# Redesigning a minibinder against a yeast sulfhydryl oxidase

The binder covers a stretch of helices and loops on a Saccharomycetales sulfhydryl oxidase, where exposed aromatic side chains lie among charged ones. All structures and binding outcomes here are computed rather than measured.

Target: MATGKAPKLPSKKESSTVSNSSSSSQFIPSTNPSEPPSFYKKLDPPDVAQLGRSSWTLLHSIAATYPETPTTKQQQDMKSFLHLFAGVYPCWYCGEDFQKYIQKNEPLTKSQDDLGKWLCEAHNDVNVKLGKPKFDCNFWKRRWKDGWDEE

Starting binder, 94 residues: NNNEELARLMDRRREVYKNSGGLSTPEAKDEYIDVLFEIQRLSRRSPKAKRLIRPQSRTRPSPESEAATDKAFEEVMAEGEDGDYYDPDDDDWN

Predicted complex (target, then binder):
């Protein structure tokens, strides 16, 4: 049942071994740890607009994979997640605005469709503040779960 | 002019903070948040102004963060105007 055949390898628990010149002859790249690889794209941190788009994509994708008939625990866990997400969101005014929305509009977690439409309406509330058009929430599944028909 | 509107919004941001003793009332906090959303609306289309909307804190503003925002704004304005920036990730509703 157990056929543990592992080749004997040198220990990998040597601290600072990567920077040790004695191990540079063994195909380990000798890079200066204070300098990033030259092939990195040196992108700056995302701004709040980029963060917002990525965050909505995550939330809608969570709804798209949420159970169609969730258990009571799954429903409560989803509500708790949304409250906690707002509380740790790295844009304080975005997070407080979402907390205020949740307080006025309890998340609808009884089904995947309820959650998806609820998130779509929350997204529209923010879009209005940003001068963006509203999305027709009857199509949230085509946008985030199923994709669009070819015809 | 987006730079003129942005300057007016920055002035309003400072006024709301100062006149409320650091957002001490819910009404002042709500107005400050509204102004920040307007600043974001304008800044997301400008490469230079996008620096004004980088994530800075999970907590409400402090005198230190107010000063940092003022400094960032002065630096953006000193670089002059740029044209509209098209963000390829921006779409009509996301």
């Amino acid at each position: 049942m157990a056929t543990g055949k592992a080749p004997k390898l040198p220990s990998k628990k040597e601290s600072s071994t990567v920077s040790n010149s004695s191990s540079s002859s063994q195909f380990i790249p000798s890079t200066n740890p204070s300098e990033p690889p030259s092939f990195y794209k040196k992108l700056d941190p995302p701004d709040v607009a980029q963060l917002g788009r990525s965050s909505w994509t995550l939330l809608h994708s969570i709804a798209a994979t949420y159970p169609e008939t969730p258990t009571t625990k799954q429903q409560q866990d989803m509500k708790s997640f949304l409250h906690l997400f707002a509380g740790v969101y790295p844009c304080w005014y975005c997070g407080e605005d979402f907390q205020k929305y949740i307080q006025k509009n309890e998340p609808l977690t009884k089904s995947q469709d309820d959650l998806g439409k609820w998130l779509c309406e929350a997204h529209n509330d923010v879009n209005v503040k940003l001068g963006k058009p509203k999305f027709d929430c009857n199509f949230w599944k085509r946008r985030w779960k199923d994709g669009w028909d070819e015809e | 002019n987006n730079n003129e509107e942005l300057a007016r919004l920055m002035d309003r941001r400072r006024e709301v903070y100062k006149n409320s003793g650091g957002l001490s009332t819910p009404e002042a906090k709500d107005e400050y948040i509204d102004v920040l959303f307007e600043i974001q609306r304008l800044s997301r289309r400008s490469p230079k102004a996008k620096r004004l909307i980088r994530p800075q804190s999970r907590t409400r503003p402090s005198p230190e963060s107010e000063a940092a925002t003022d400094k960032a704004f002065e630096e953006v304005m000193a670089e002059g105007e740029d044209g509209d920036y098209y963000d390829p990730d921006d779409d009509d509703w996301n």

Each candidate is compared with its parent, the best design so far. Changed residues belong to the binder, and the partners they contact belong to the target.

## R41Q/R58Y/W93L

In the binder, helix 2 residue R41 touches L130, and loop residue R58 rests on V88, Y89 and P90. Tail residue W93 contacts H123, N127, F135 and W144. Is R41Q/R58Y/W93L a predicted gain, loss or neutral change for binding?

Prediction: Loss. Q41 still touches L130, but Y58 keeps only V88 and L93 only F135. Thinner packing may be responsible, though no change is isolated.

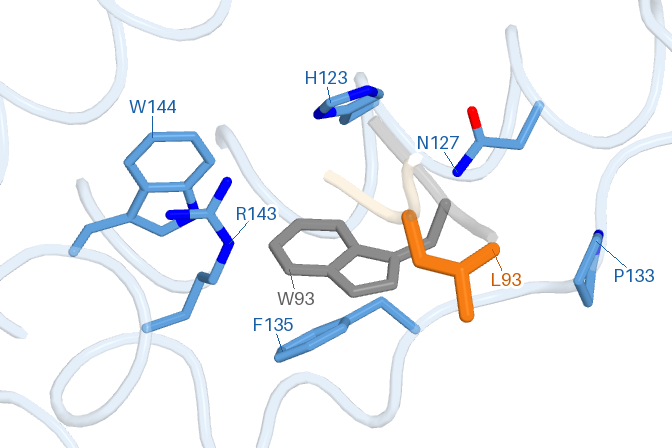
W93L near target H123, F135 and W144, with the old side chain gray, the new one orange and target residues blue. The close-ups each come from a single predicted structure, whose polar contacts are dashed; the text goes by what most predictions agree on, which may be fewer bonds.

## F37K/Q40L

On helix 2, F37 lies against Y93, D97, K129 and L130, while Q40 touches V48 and L130 and hydrogen-bonds to Y93. Would you expect F37K/Q40L to bind more strongly or more weakly?

Prediction: Much weaker. No reliable binding arrangement emerges. Replacing a ring with a charge while removing a hydrogen-bonding amide plausibly disrupts this patch.

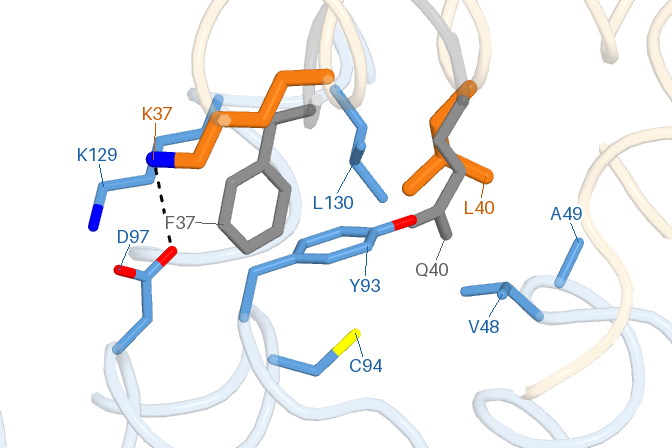
F37K/Q40L with target V48, Y93, D97, K129 and L130.

## R12K

R12, on helix 1, has no lasting contact with the target. Is R12K a predicted upgrade?

Prediction: No, more of a sidegrade, and the parent stays. K12 keeps the charge and also sits away from the target, which probably explains the tolerance.

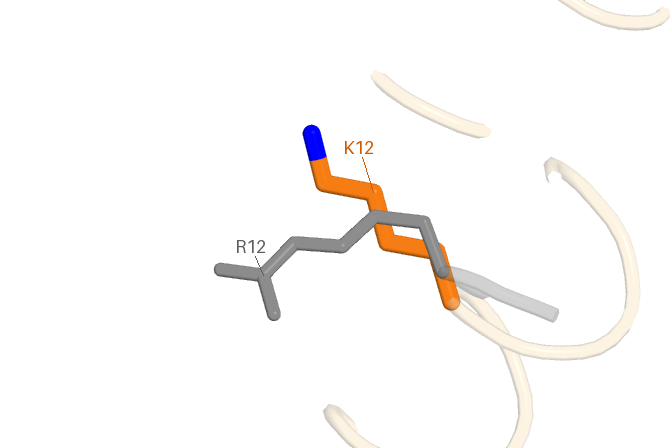
R12K, with no target residue near enough to draw.

## L36K/R54Y

L36, on helix 2, nestles against W92 and Y93, and loop residue R54 forms a salt bridge with D44. Does L36K/R54Y compromise modelled binding?

Prediction: Yes, severely. The model finds no convincing placement. Burying lysine against aromatic rings is probably costly, although losing the salt bridge could contribute.

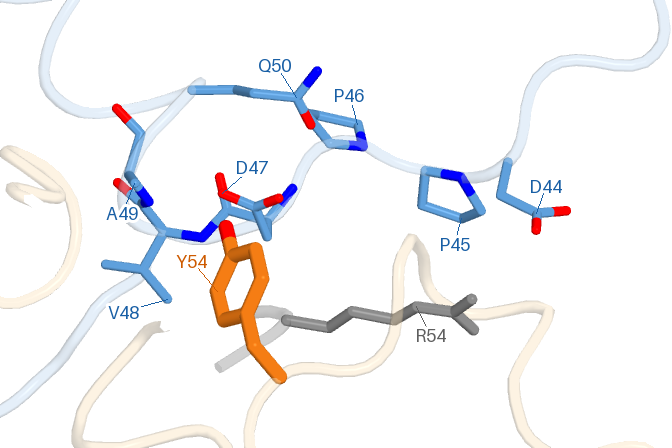
R54Y laid onto the parent's pose, near target D44, P45 and D47.

## F37E/D91Y

F37 spans the patch from Y93 to L130, whereas tail residue D91 has no regular partner. Should F37E/D91Y be labelled a predicted gain, loss or neutral?

Prediction: Loss. E37 only grazes Y93, and Y91 finds no partner. The binder shifts, pulling its I33 and L36 off W92. Carboxylate is probably a poor substitute for a ring, especially near acidic D97.

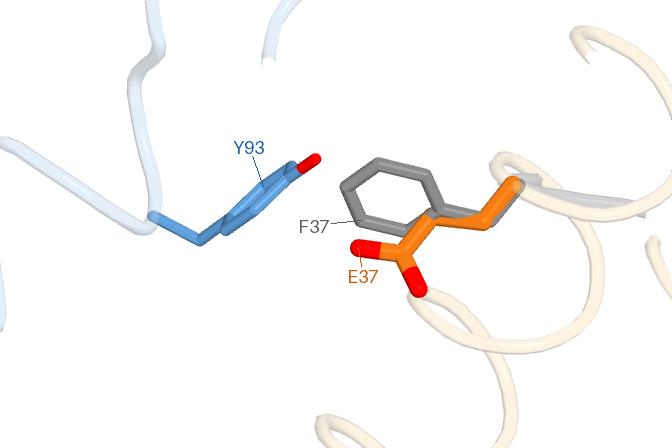
F37E beside target Y93, with the old binder laid onto the new pose.

## Y32R/R41E

Both sit on helix 2, Y32 against W92 and R41 against L130. With Y32R/R41E, is the modelled binder stronger or weaker?

Prediction: Weaker. E41 still reaches L130, but R32 loses steady contact. The binder's I33 also leaves W92, and its K29 loses a salt bridge to E96. Reduced cover of W92 is a possible cause, as is the charge reversal.

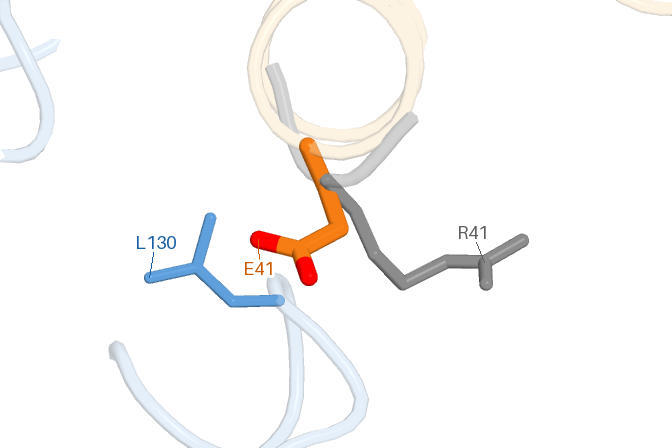
R41E beside target L130, with the old binder laid onto the new pose.

## F37I/D87E

F37 contacts Y93, D97, K129 and L130, and tail residue D87 pairs with R53. Would you expect F37I/D87E to be an upgrade?

Prediction: No, a downgrade. I37 no longer reaches L130, E87 drops the salt bridge, and the binder's S57 loses its backbone hydrogen bond to W92. Hydrophobicity alone may not suffice at position 37, but either change could be responsible.

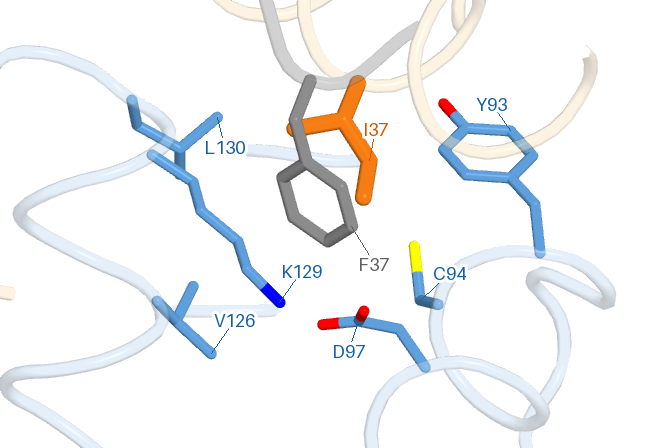
F37I among target Y93, D97, K129 and L130.

## I33F/I53Y/T59L

I33, on helix 2, sits against W92 and Y93. In the loop, I53 touches D47 and V48, with a backbone hydrogen bond to the latter, and T59 brushes W92. Is I33F/I53Y/T59L expected to compromise binding?

Prediction: Yes, badly. F33 adds E96, Y53 keeps V48 but loses D47, and L59 still just brushes W92. The larger rings may fit awkwardly, but the contacts hardly explain so large a drop.

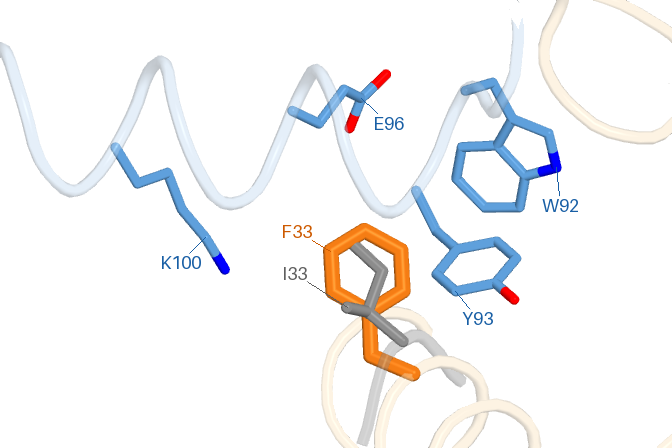
I33F with target W92, Y93, E96 and K100.

## R41K/R54K/W93I

R41 touches L130, R54 pairs with D44, and the binder's W93 packs against H123, F135 and W144. For predicted binding, is R41K/R54K/W93I a gain, a loss or neutral?

Prediction: Gain, and this becomes the parent. K41 touches both L130 and G131, K54 gives up the salt bridge, and I93 keeps only F135. The binder's N94 gains hydrogen bonds to H123 and N127, perhaps compensating. Credit cannot be divided, but neither the tryptophan nor the D44 bridge appears essential.

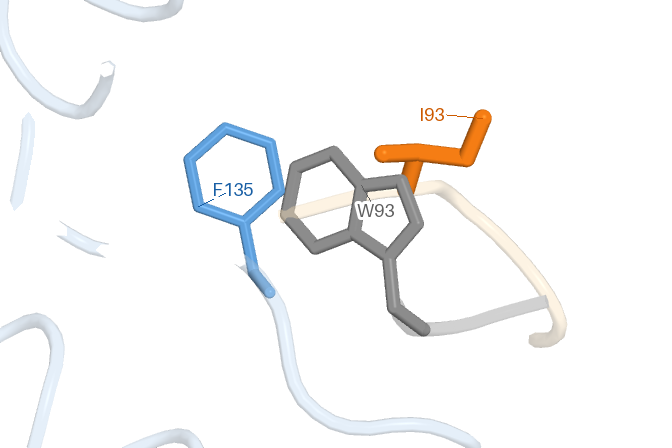
W93I beside target F135, with the old binder laid onto the new pose.

## R45T/S57F

R45, on helix 2, has no stable partner, while loop residue S57 makes a backbone hydrogen bond to W92. Would R45T/S57F give a stronger or weaker predicted binder?

Prediction: Neither; it is comparable, so the parent stays. T45 remains unengaged. The binder shifts, and F57 packs against Y93 without the backbone bond, so the exchanges may roughly cancel.

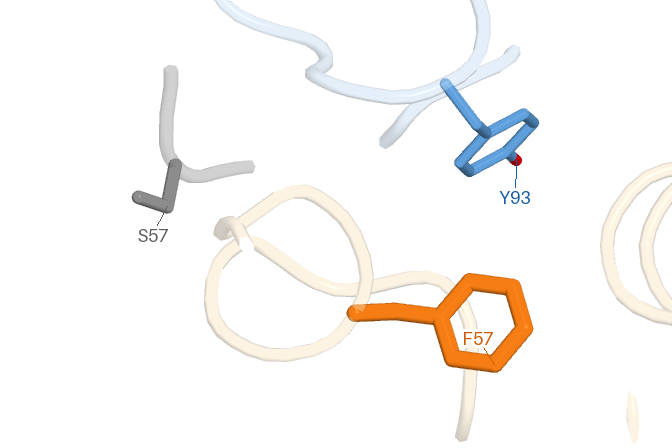
S57F beside target Y93, with the old binder laid onto the new pose.

## N1S/Q56M

N1, at the chain's start, has no steady target contact, and loop residue Q56 lightly touches L51 and P90. Is N1S/Q56M a modelled upgrade?

Prediction: Yes, an upgrade, and both changes carry forward. S1 stays unengaged, while M56 skims P46 and P90. Methionine may suit these nonpolar neighbours better than an amide, though such faint contacts explain little.

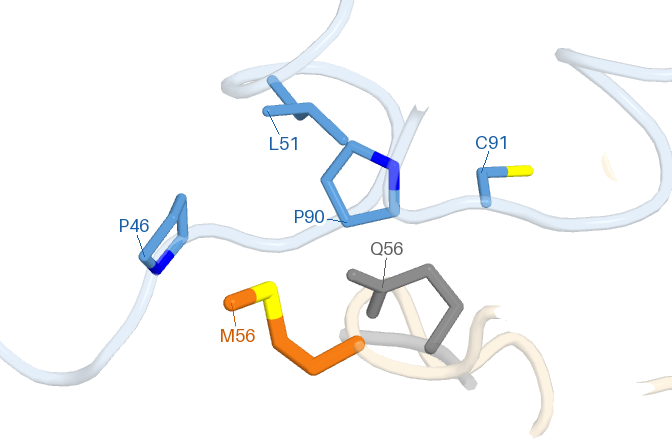
Q56M among target P46, L51, P90 and C91.

## L36K/R60K

L36 rests on W92 and Y93. Loop residue R60 lies against W92 and forms a salt bridge with E96. Does L36K/R60K compromise predicted binding?

Prediction: Yes, severely, with no dependable binding arrangement. R60K preserves charge, and both candidates carrying L36K fare this way. Lysine in the aromatic patch is therefore the likelier cause, though it is never tested alone.

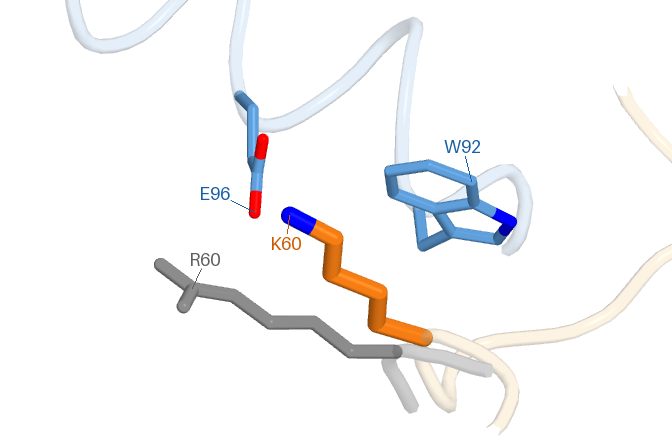
R60K with target W92 and E96.

## T59L

Loop residue T59 makes only glancing contact with W92. Is T59L alone a predicted gain, loss or neutral?

Prediction: Neutral, and the parent stays. L59 is equally peripheral. This suggests that the earlier I33F/I53Y/T59L drop comes from one or both aromatic substitutions.

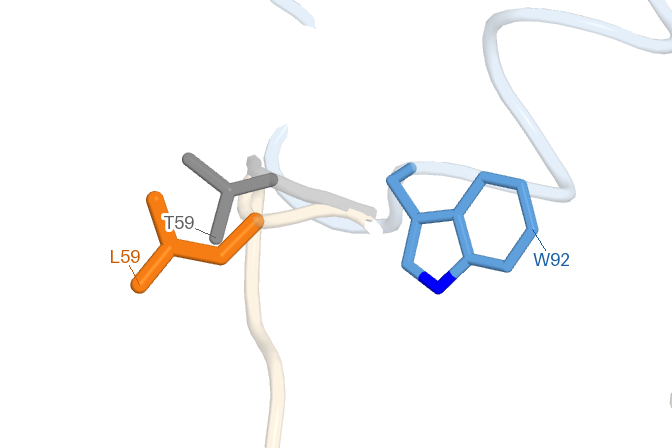
T59L beside target W92.

## F37Y/K41R/R60P

In this parent, F37 touches Y93, D97 and K129, K41 touches L130 and G131, and R60 engages W92 and E96. Would you expect stronger or weaker binding from F37Y/K41R/R60P?

Prediction: Weaker. The binder shifts, and Y37 adds L130 and a hydrogen bond to D97. R41 keeps the same partners, while P60 retains W92 but loses the salt bridge. That loss, proline's backbone constraint or the cost of burying a hydroxyl could outweigh the additions.

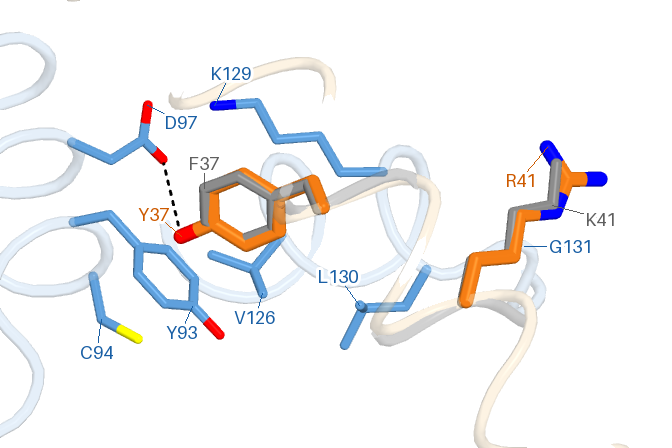
F37Y/K41R with target Y93, D97, K129, L130 and G131.

## L36F

L36 sits on helix 2 against W92 and Y93. Is L36F a predicted upgrade?

Prediction: Yes, an upgrade, and it is kept. The binder shifts, and F36 packs against V48, C91, Y93 and C94. The binder's Y32 moves from W92 to Y93, and its Q40 loses the hydrogen bond to Y93. This isolated change suggests that a broad nonpolar ring fills the site better than leucine, consistent with lysine's poor showing.

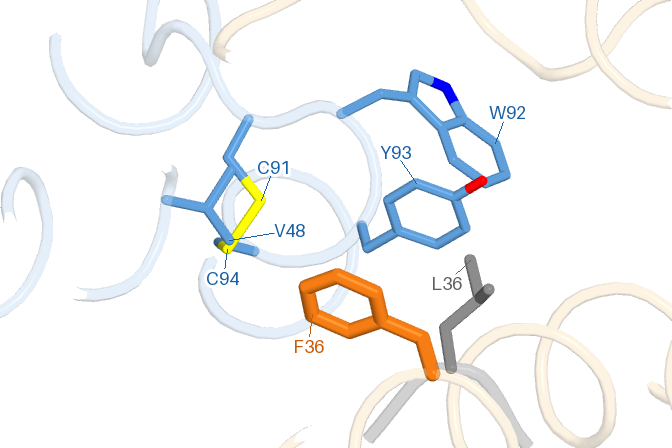
L36F among target V48, C91, W92, Y93 and C94.

## The resulting design

The best design carries N1S/L36F/R41K/R54K/Q56M/W93I. Its modelled interface is confident, and it is predicted to bind far better than the starting design.

Final binder: SNNEELARLMDRRREVYKNSGGLSTPEAKDEYIDVFFEIQKLSRRSPKAKRLIKPMSRTRPSPESEAATDKAFEEVMAEGEDGDYYDPDDDDIN

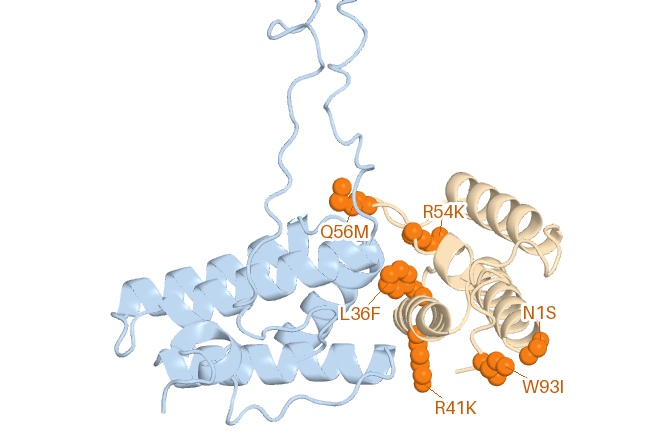
The final complex, with the target pale blue, the binder pale orange and side chains that differ from the start as orange spheres.

## What this target wants

The predictions favor nonpolar packing from helix 2 around the target's W92 and Y93. The clearest preference is phenylalanine at binder position 36, reaching V48, C91 and C94. They also support keeping Y32, I33 and F37, although these are only ever changed in combination.

Polar and charged residues border this core in the final model. The binder's K29 and D30 pair with E96 and K100, while its Q40, K41 and R44 meet the segment from L130 to K132. The binder's loop adds backbone hydrogen bonds from K54 to V48 and from S57 to P90, C91 and W92, with M56 against P46, L51 and P90, and R60 on W92.

Binder positions 12 and 59 tolerate the changes tried, and the tail makes no steady contact in the final model. The predictions argue against charges at positions 36 and 37 and, less certainly, against adding rings at 33 and 53 together or proline at 60.